The target is the T9SS type A sorting domain-containing protein from Flavobacterium.

Target sequence: MWARNAIPRYRVRMNNINKEELITNPTSFSLYPNPAVTAVTLSYSLELEGATLEIYDLTGRNITKKALSSADKEVTLSIDSYPAGMYMLVVKQADAMLWQHKLIIK

Starting minibinder sequence: SLVMSQKQVDMQFYTLVPMGDVDLAVRTLKKVYKEAEDPEEYKRMFREAVERFLNSESPNITPEMKRIAEKIRDRFLREIDQ

Co-folded model of the target and the binder:
């Protein structure tokens, strides 16, 4: 039951709306490069406790789960073993989705 | 052949809708349906995932996302019935 670990009532932003039309961006998070080839970096300006970075493929399979350090301001992931394609990257804390963004791997 | 849980099918649909590309979503769903060990079970789980998405009261699921979800549902179900 995905609703227990996904977002039945939590904050989720569509990435197309989040970036350009609000003029507000989630200053807490940025993801680059996108498209990515061998590695991708998530930069976060907030201190997070108990947060995880997760990447999902288009079948809904979780392919990466990594704890985020509150002491660091960024994390870099190797993606060169992943097939080229479109993915969804999410940041969760206590099962609440804090941020999501489309990731294109080439 | 492919076996998916209801949780995975729910997450699949949640991932596909925000991509904003109905053609991609339908192609992806049809590929999974064709590769499923039990296509009728996948179809049942897909219908449940759509229902949960459309009935969600989450402020993060917008009316536009629900319209996209309905287009994906209608196209996918129509195309696999052929």
């Amino acid at each position: 039951m995905w609703a227990r670990n996904a977002i039945p009532r939590y904050r989720v932003r569509m990435n197309n709306i989040n970036k350009e039309e609000l003029i507000t961006n989630p200053t807490s998070f940025s993801l680059y490069p996108n498209p990515a080839v061998t590695a991708v970096t998530l930069s976060y300006s907030l201190e997070l406790e108990g947060a995880t970075l997760e990447i999902y493929d288009l079948t809904g399979r979780n392919i990466t789960k990594k704890a985020l350090s509150s002491a660091d301001k960024e994390v870099t992931l190797s993606i060169d073993s992943y097939p080229a394609g479109m993915y969804m990257l999410v940041v969760k804390q206590a099962d609440a989705m804090l941020w999501q963004h489309k990731l294109i791997i080439k | 052949s492919l076996v998916m849980s209801q949780k995975q099918v729910d997450m699949q649909f949640y991932t596909l809708v925000p991509m904003g590309d109905v053609d991609l979503a339908v192609r992806t769903l049809k590929k999974v349906y064709k590769e499923a060990e039990d296509p009728e079970e996948y179809k049942r789980m897909f219908r449940e995932a759509v229902e949960r998405f459309l009935n969600s009261e989450s402020p993060n699921i917008t009316p536009e996302m629900k319209r996209i979800a309905e287009k994906i549902r209608d196209r996918f179900l129509r195309e696999i019935d052929q």

All structures and binding effects here are model predictions, and experiments might show something different.

What happens if the binder changes from Q to R at position 8, in helix 1? The design ranks far higher and becomes the incumbent. Q8 only rested against target G60. In a shifted pose, R8 lies along target T59, G60 and R61 and hydrogen-bonds to T59's side chain and backbone, while binder Q12 gains a hydrogen bond to target L58's backbone. These gains apparently outweigh the like charge of nearby R61.

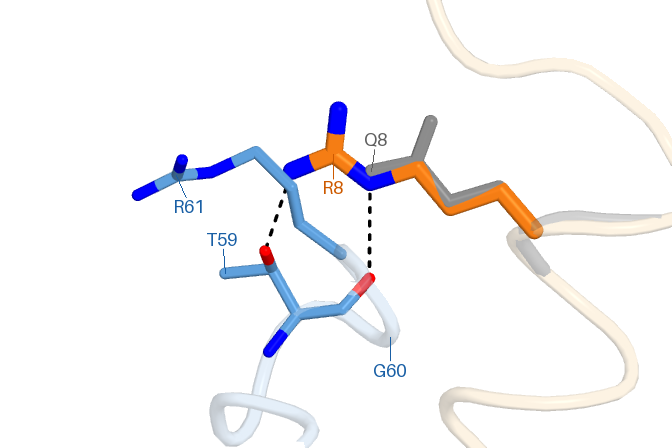
Q to R at position 8 near target T59, G60 and R61, with the old binder laid onto the new pose, the old side chain gray, the new one orange and target residues blue. In every panel, a dashed line is a polar contact in that particular model; the text counts only contacts that most of the models share.

How does T to R at position 15, also in helix 1, fare? It ranks far lower. T15 sits against target L58 and M88, whereas with arginine the model cannot place the binder reliably. A long, charged side chain probably suits this hydrophobic patch poorly.

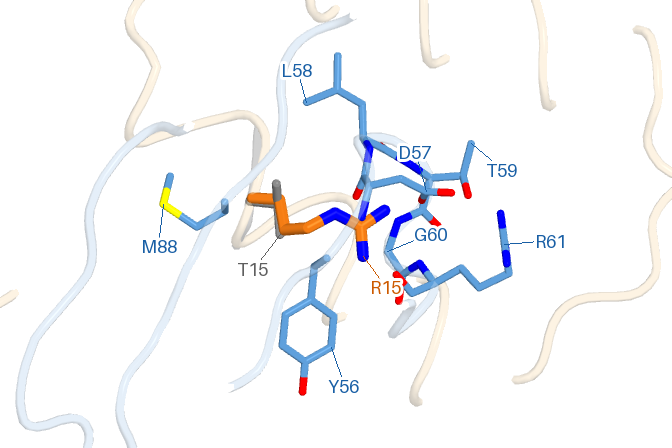
T to R at position 15, laid onto the earlier pose near target Y56, L58 and M88.

What about L to Q at position 24, in helix 2? This change is expected to hurt. L24 touches target L58 and M86, but glutamine keeps only M86. Its polar amide is likely a poorer partner for these oily side chains.

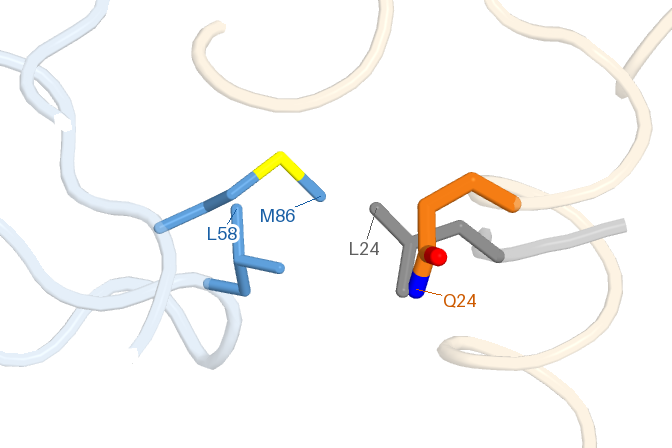
L to Q at position 24, beside target L58 and M86.

Where does R to H at position 8 leave the design? Far lower in the ranking. Histidine hydrogen-bonds to the backbone of target T59, G60 and R61, but the bond to T59's side chain goes, as does binder Q12's bond to target L58. Backbone bonding alone seems not to replace arginine's fit.

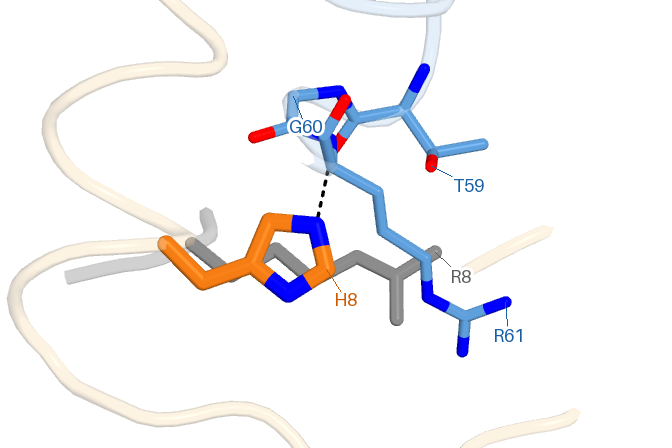
R to H at position 8, beside target T59, G60 and R61.

What does T to F at position 15 do? It is expected to hurt greatly. The ring reaches target Y56 and V90 and keeps M88 but leaves L58, and binder P18 comes off target M88. Though hydrophobic, phenylalanine may be too bulky to let its neighbors settle.

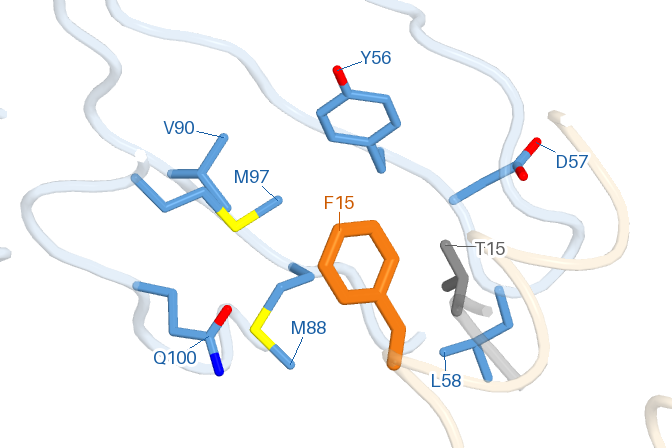
T to F at position 15, among target Y56, L58, M88 and V90.

How does L to E at position 24 compare with the incumbent? It ranks far lower. Leucine's contacts with target L58 and M86 vanish, and glutamate makes no lasting replacement, presumably because its charge favors water over a nonpolar surface.

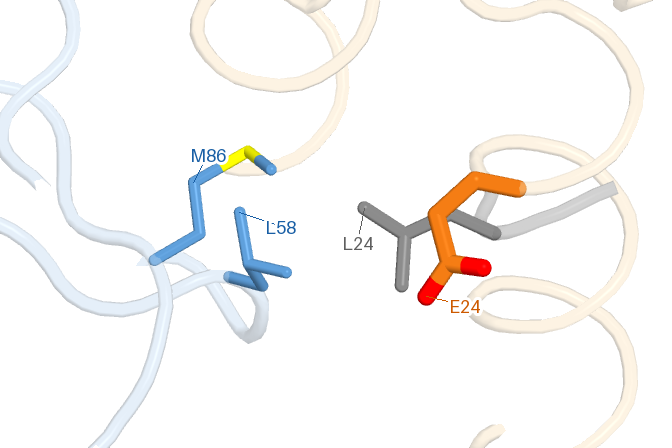
L to E at position 24, with target L58 and M86.

And R to N at position 8? The design ranks far lower. Asparagine only grazes target T59, G60 and R61, and arginine's hydrogen bonds disappear, along with binder Q12's bond to target L58. Binder T15 picks up target Y56, but that seems small compensation for a side chain probably too short for this loop.

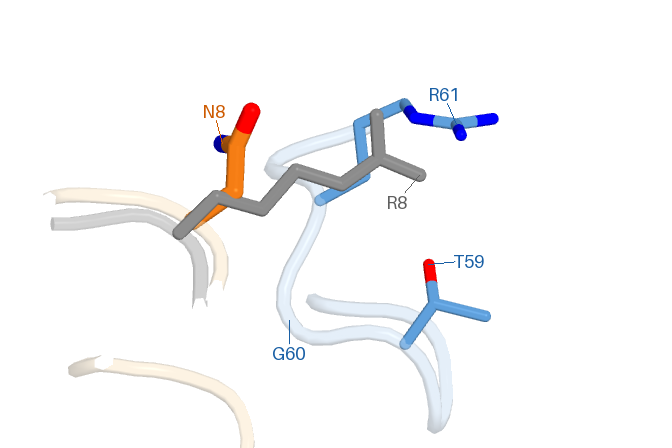
R to N at position 8, near target T59, G60 and R61.

What comes of L to R at position 24? This change is expected to hurt badly. The pose moves, and arginine has no stable target contact where leucine met L58 and M86. With both charges faring poorly, the likely problem is lost hydrophobic packing.

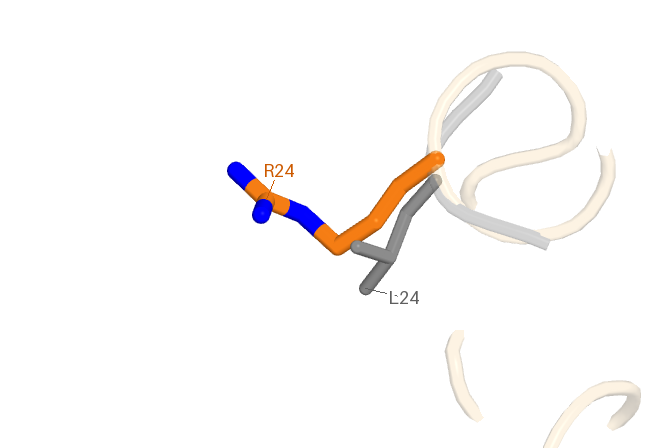
L to R at position 24, with the old binder laid onto the new pose and no target residue close enough to draw.

What is the effect of T to I at position 15? It is expected to help, and this design becomes the incumbent, keeping R8. The pose adjusts, and the side chain trades target L58 for Y56 while holding M88. Isoleucine branches like threonine but has no hydroxyl, so it plausibly offers more nonpolar surface without phenylalanine's bulk.

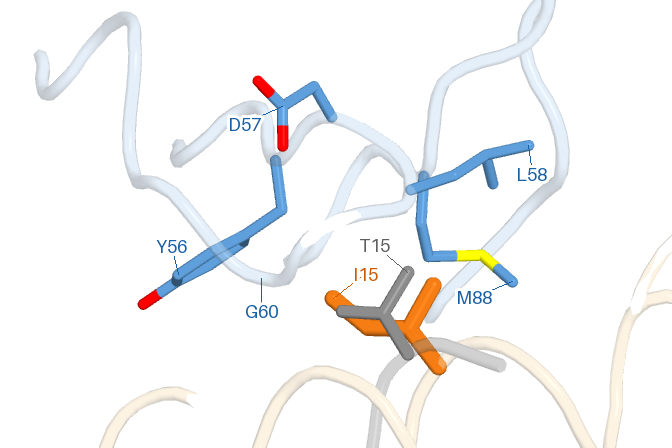
T to I at position 15, among target Y56, L58 and M88.

How does the next residue along helix 1 respond, with L to R at position 16? The design ranks far lower. L16 leans on target L58, and with arginine no dependable binding pose emerges. Putting charge against that leucine is a plausible cause, though there are no new contacts to inspect.

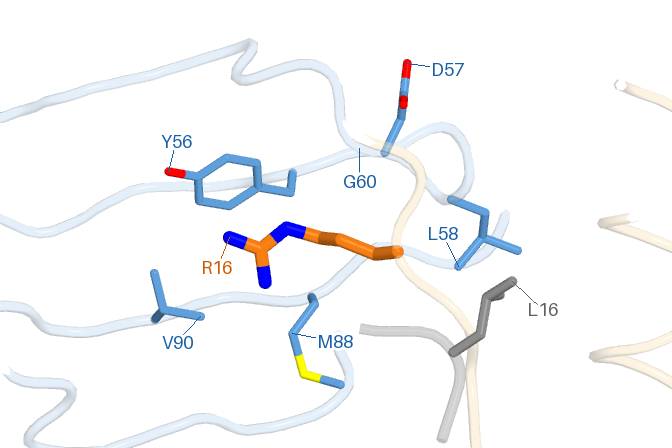
L to R at position 16, laid onto the earlier pose near target Y56, L58 and M88.

Where does R to M at position 8 rank? Lower than the incumbent. Methionine touches only target R61 and loses the hydrogen bonds to T59, although the altered pose lets binder N60 bond to target M97's backbone. Length without arginine's hydrogen-bond donors appears insufficient.

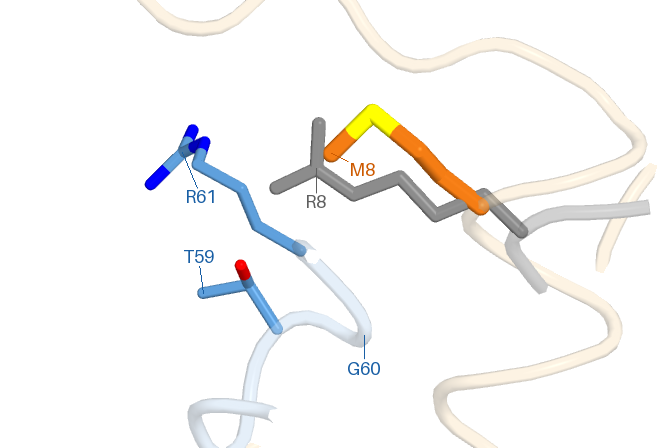
R to M at position 8, near target T59, G60 and R61.

What follows from P to N at position 18, in helix 1? This design ranks higher and takes over as the incumbent, retaining R8 and I15. Asparagine keeps proline's contact with target M88 and adds a hydrogen bond to target Q100, which may explain the gain. The pose shifts and binder Q12 loses its bond to target L58, so that bond looks dispensable.

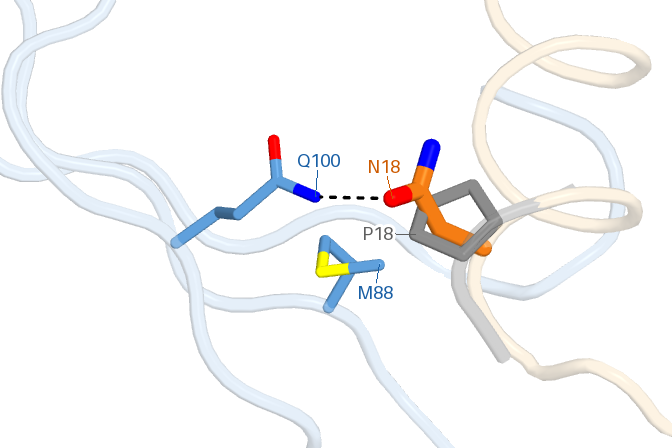
P to N at position 18, beside target M88 and Q100.

What happens with I to E at position 15? It is expected to hurt severely. In the current incumbent, I15 nestles among target Y56, L58 and M88; glutamate leaves the model without a trustworthy pose. As with arginine, burying a charge here is probably too costly.

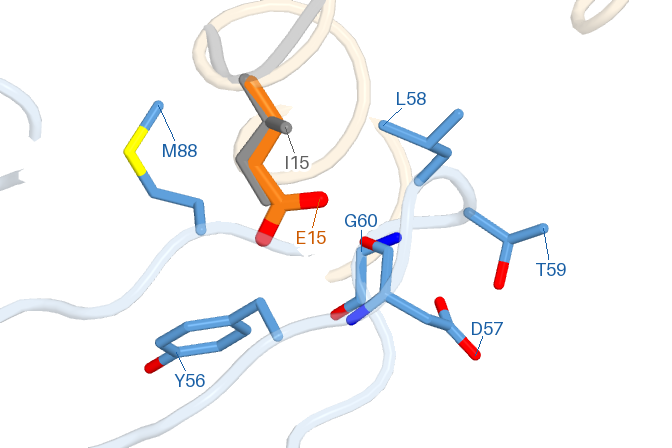
I to E at position 15, laid onto the earlier pose near target Y56, L58 and M88.

How about L to D at position 24? The design ranks far lower. Aspartate holds neither target L58 nor M86, and binder T28 also loses target L58. A short, charged side chain seems to loosen helix 2's hold on this patch.

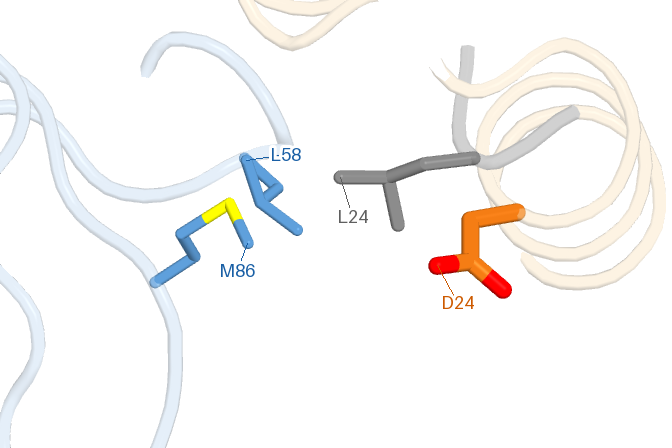
L to D at position 24, with target L58 and M86.

What does M to E at position 19, in helix 1, bring? It is expected to hurt. Methionine spans target L58, M86, Y87, M88 and K102. Glutamate keeps only M86 and K102, forming a salt bridge with the lysine, while binder Y14 gains target M88. The charge pair apparently cannot repay the broad packing lost.

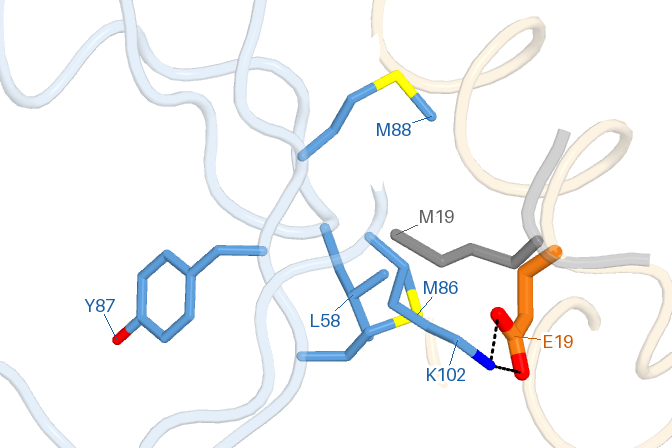
M to E at position 19, among target L58, M86, Y87, M88 and K102.

Does N to S at position 60, in a binder loop, matter? The design ranks about the same, and the incumbent stays. Neither side chain touches the target consistently, which fits a neutral result. Binder N18 slips off target M88 with no evident cost.

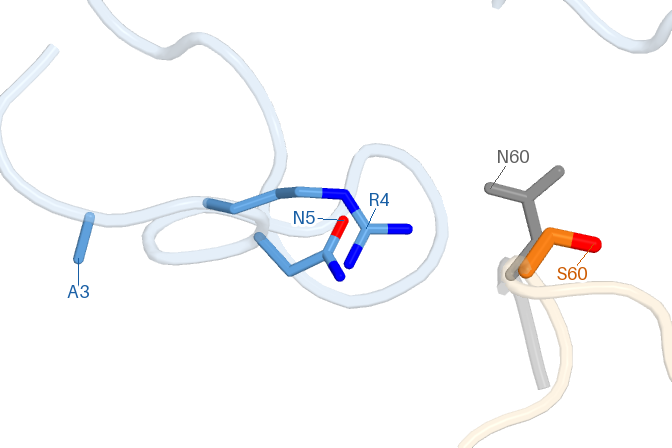
N to S at position 60, with target A3, R4 and N5.

How does R to E at position 8 turn out? It ranks far lower. Glutamate might seem a natural partner for target R61, yet it merely brushes T59, G60 and R61 and forms no salt bridge. The hydrogen bonds to T59 go, and binder M19 loses target Y87. Arginine's reach and hydrogen bonding appear to matter more than opposite charges.

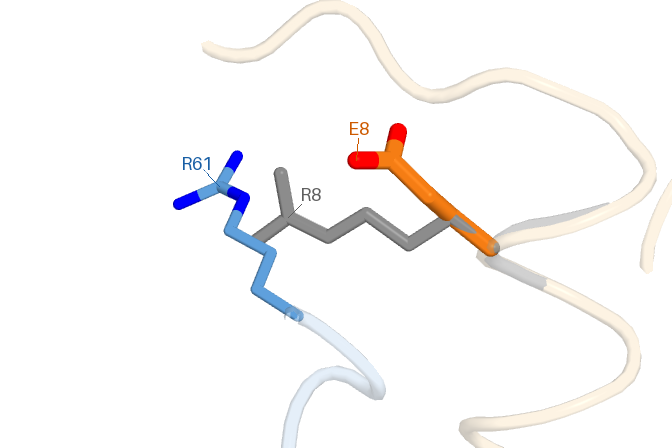
R to E at position 8, with the old binder laid onto the new pose, near target R61.

The best design overall carries Q to R at position 8, T to I at position 15 and P to N at position 18. It ranks far higher than the start, and its interface is predicted with confidence.

Final sequence: SLVMSQKRVDMQFYILVNMGDVDLAVRTLKKVYKEAEDPEEYKRMFREAVERFLNSESPNITPEMKRIAEKIRDRFLREIDQ

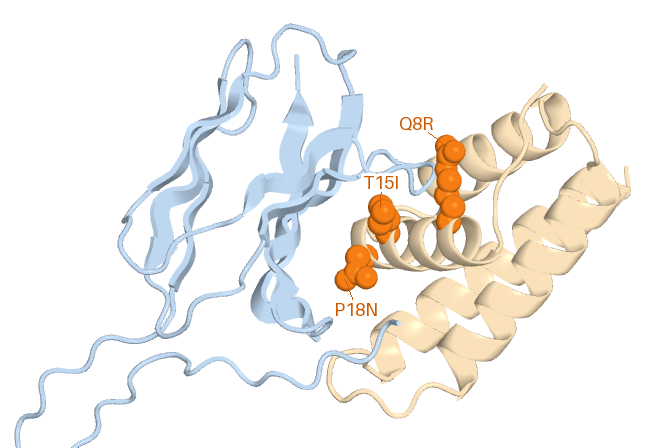
The whole final complex, with the target pale blue, the binder pale orange and the side chains that differ from the start as orange spheres.

So what does this target want from a binder? The predictions favor hydrophobic cover over target Y56, L58, M86 and M88. On the binder, that means a compact, branched isoleucine at 15, leucines at 16 and 24, and a flexible methionine at 19. Binder M11, Q12, Y14 and T28 also contact the target, but their importance is untested.

Around that patch, the predictions favor well-placed hydrogen bonds: arginine at binder position 8 reaching target T59, and asparagine at 18 joining binder Y14 in bonding to target Q100. They disfavor charge at binder positions 15, 16, 19 and 24, even where a salt bridge forms, as well as a bulky ring at 15, a polar amide at 24 and every alternative tried to arginine at 8.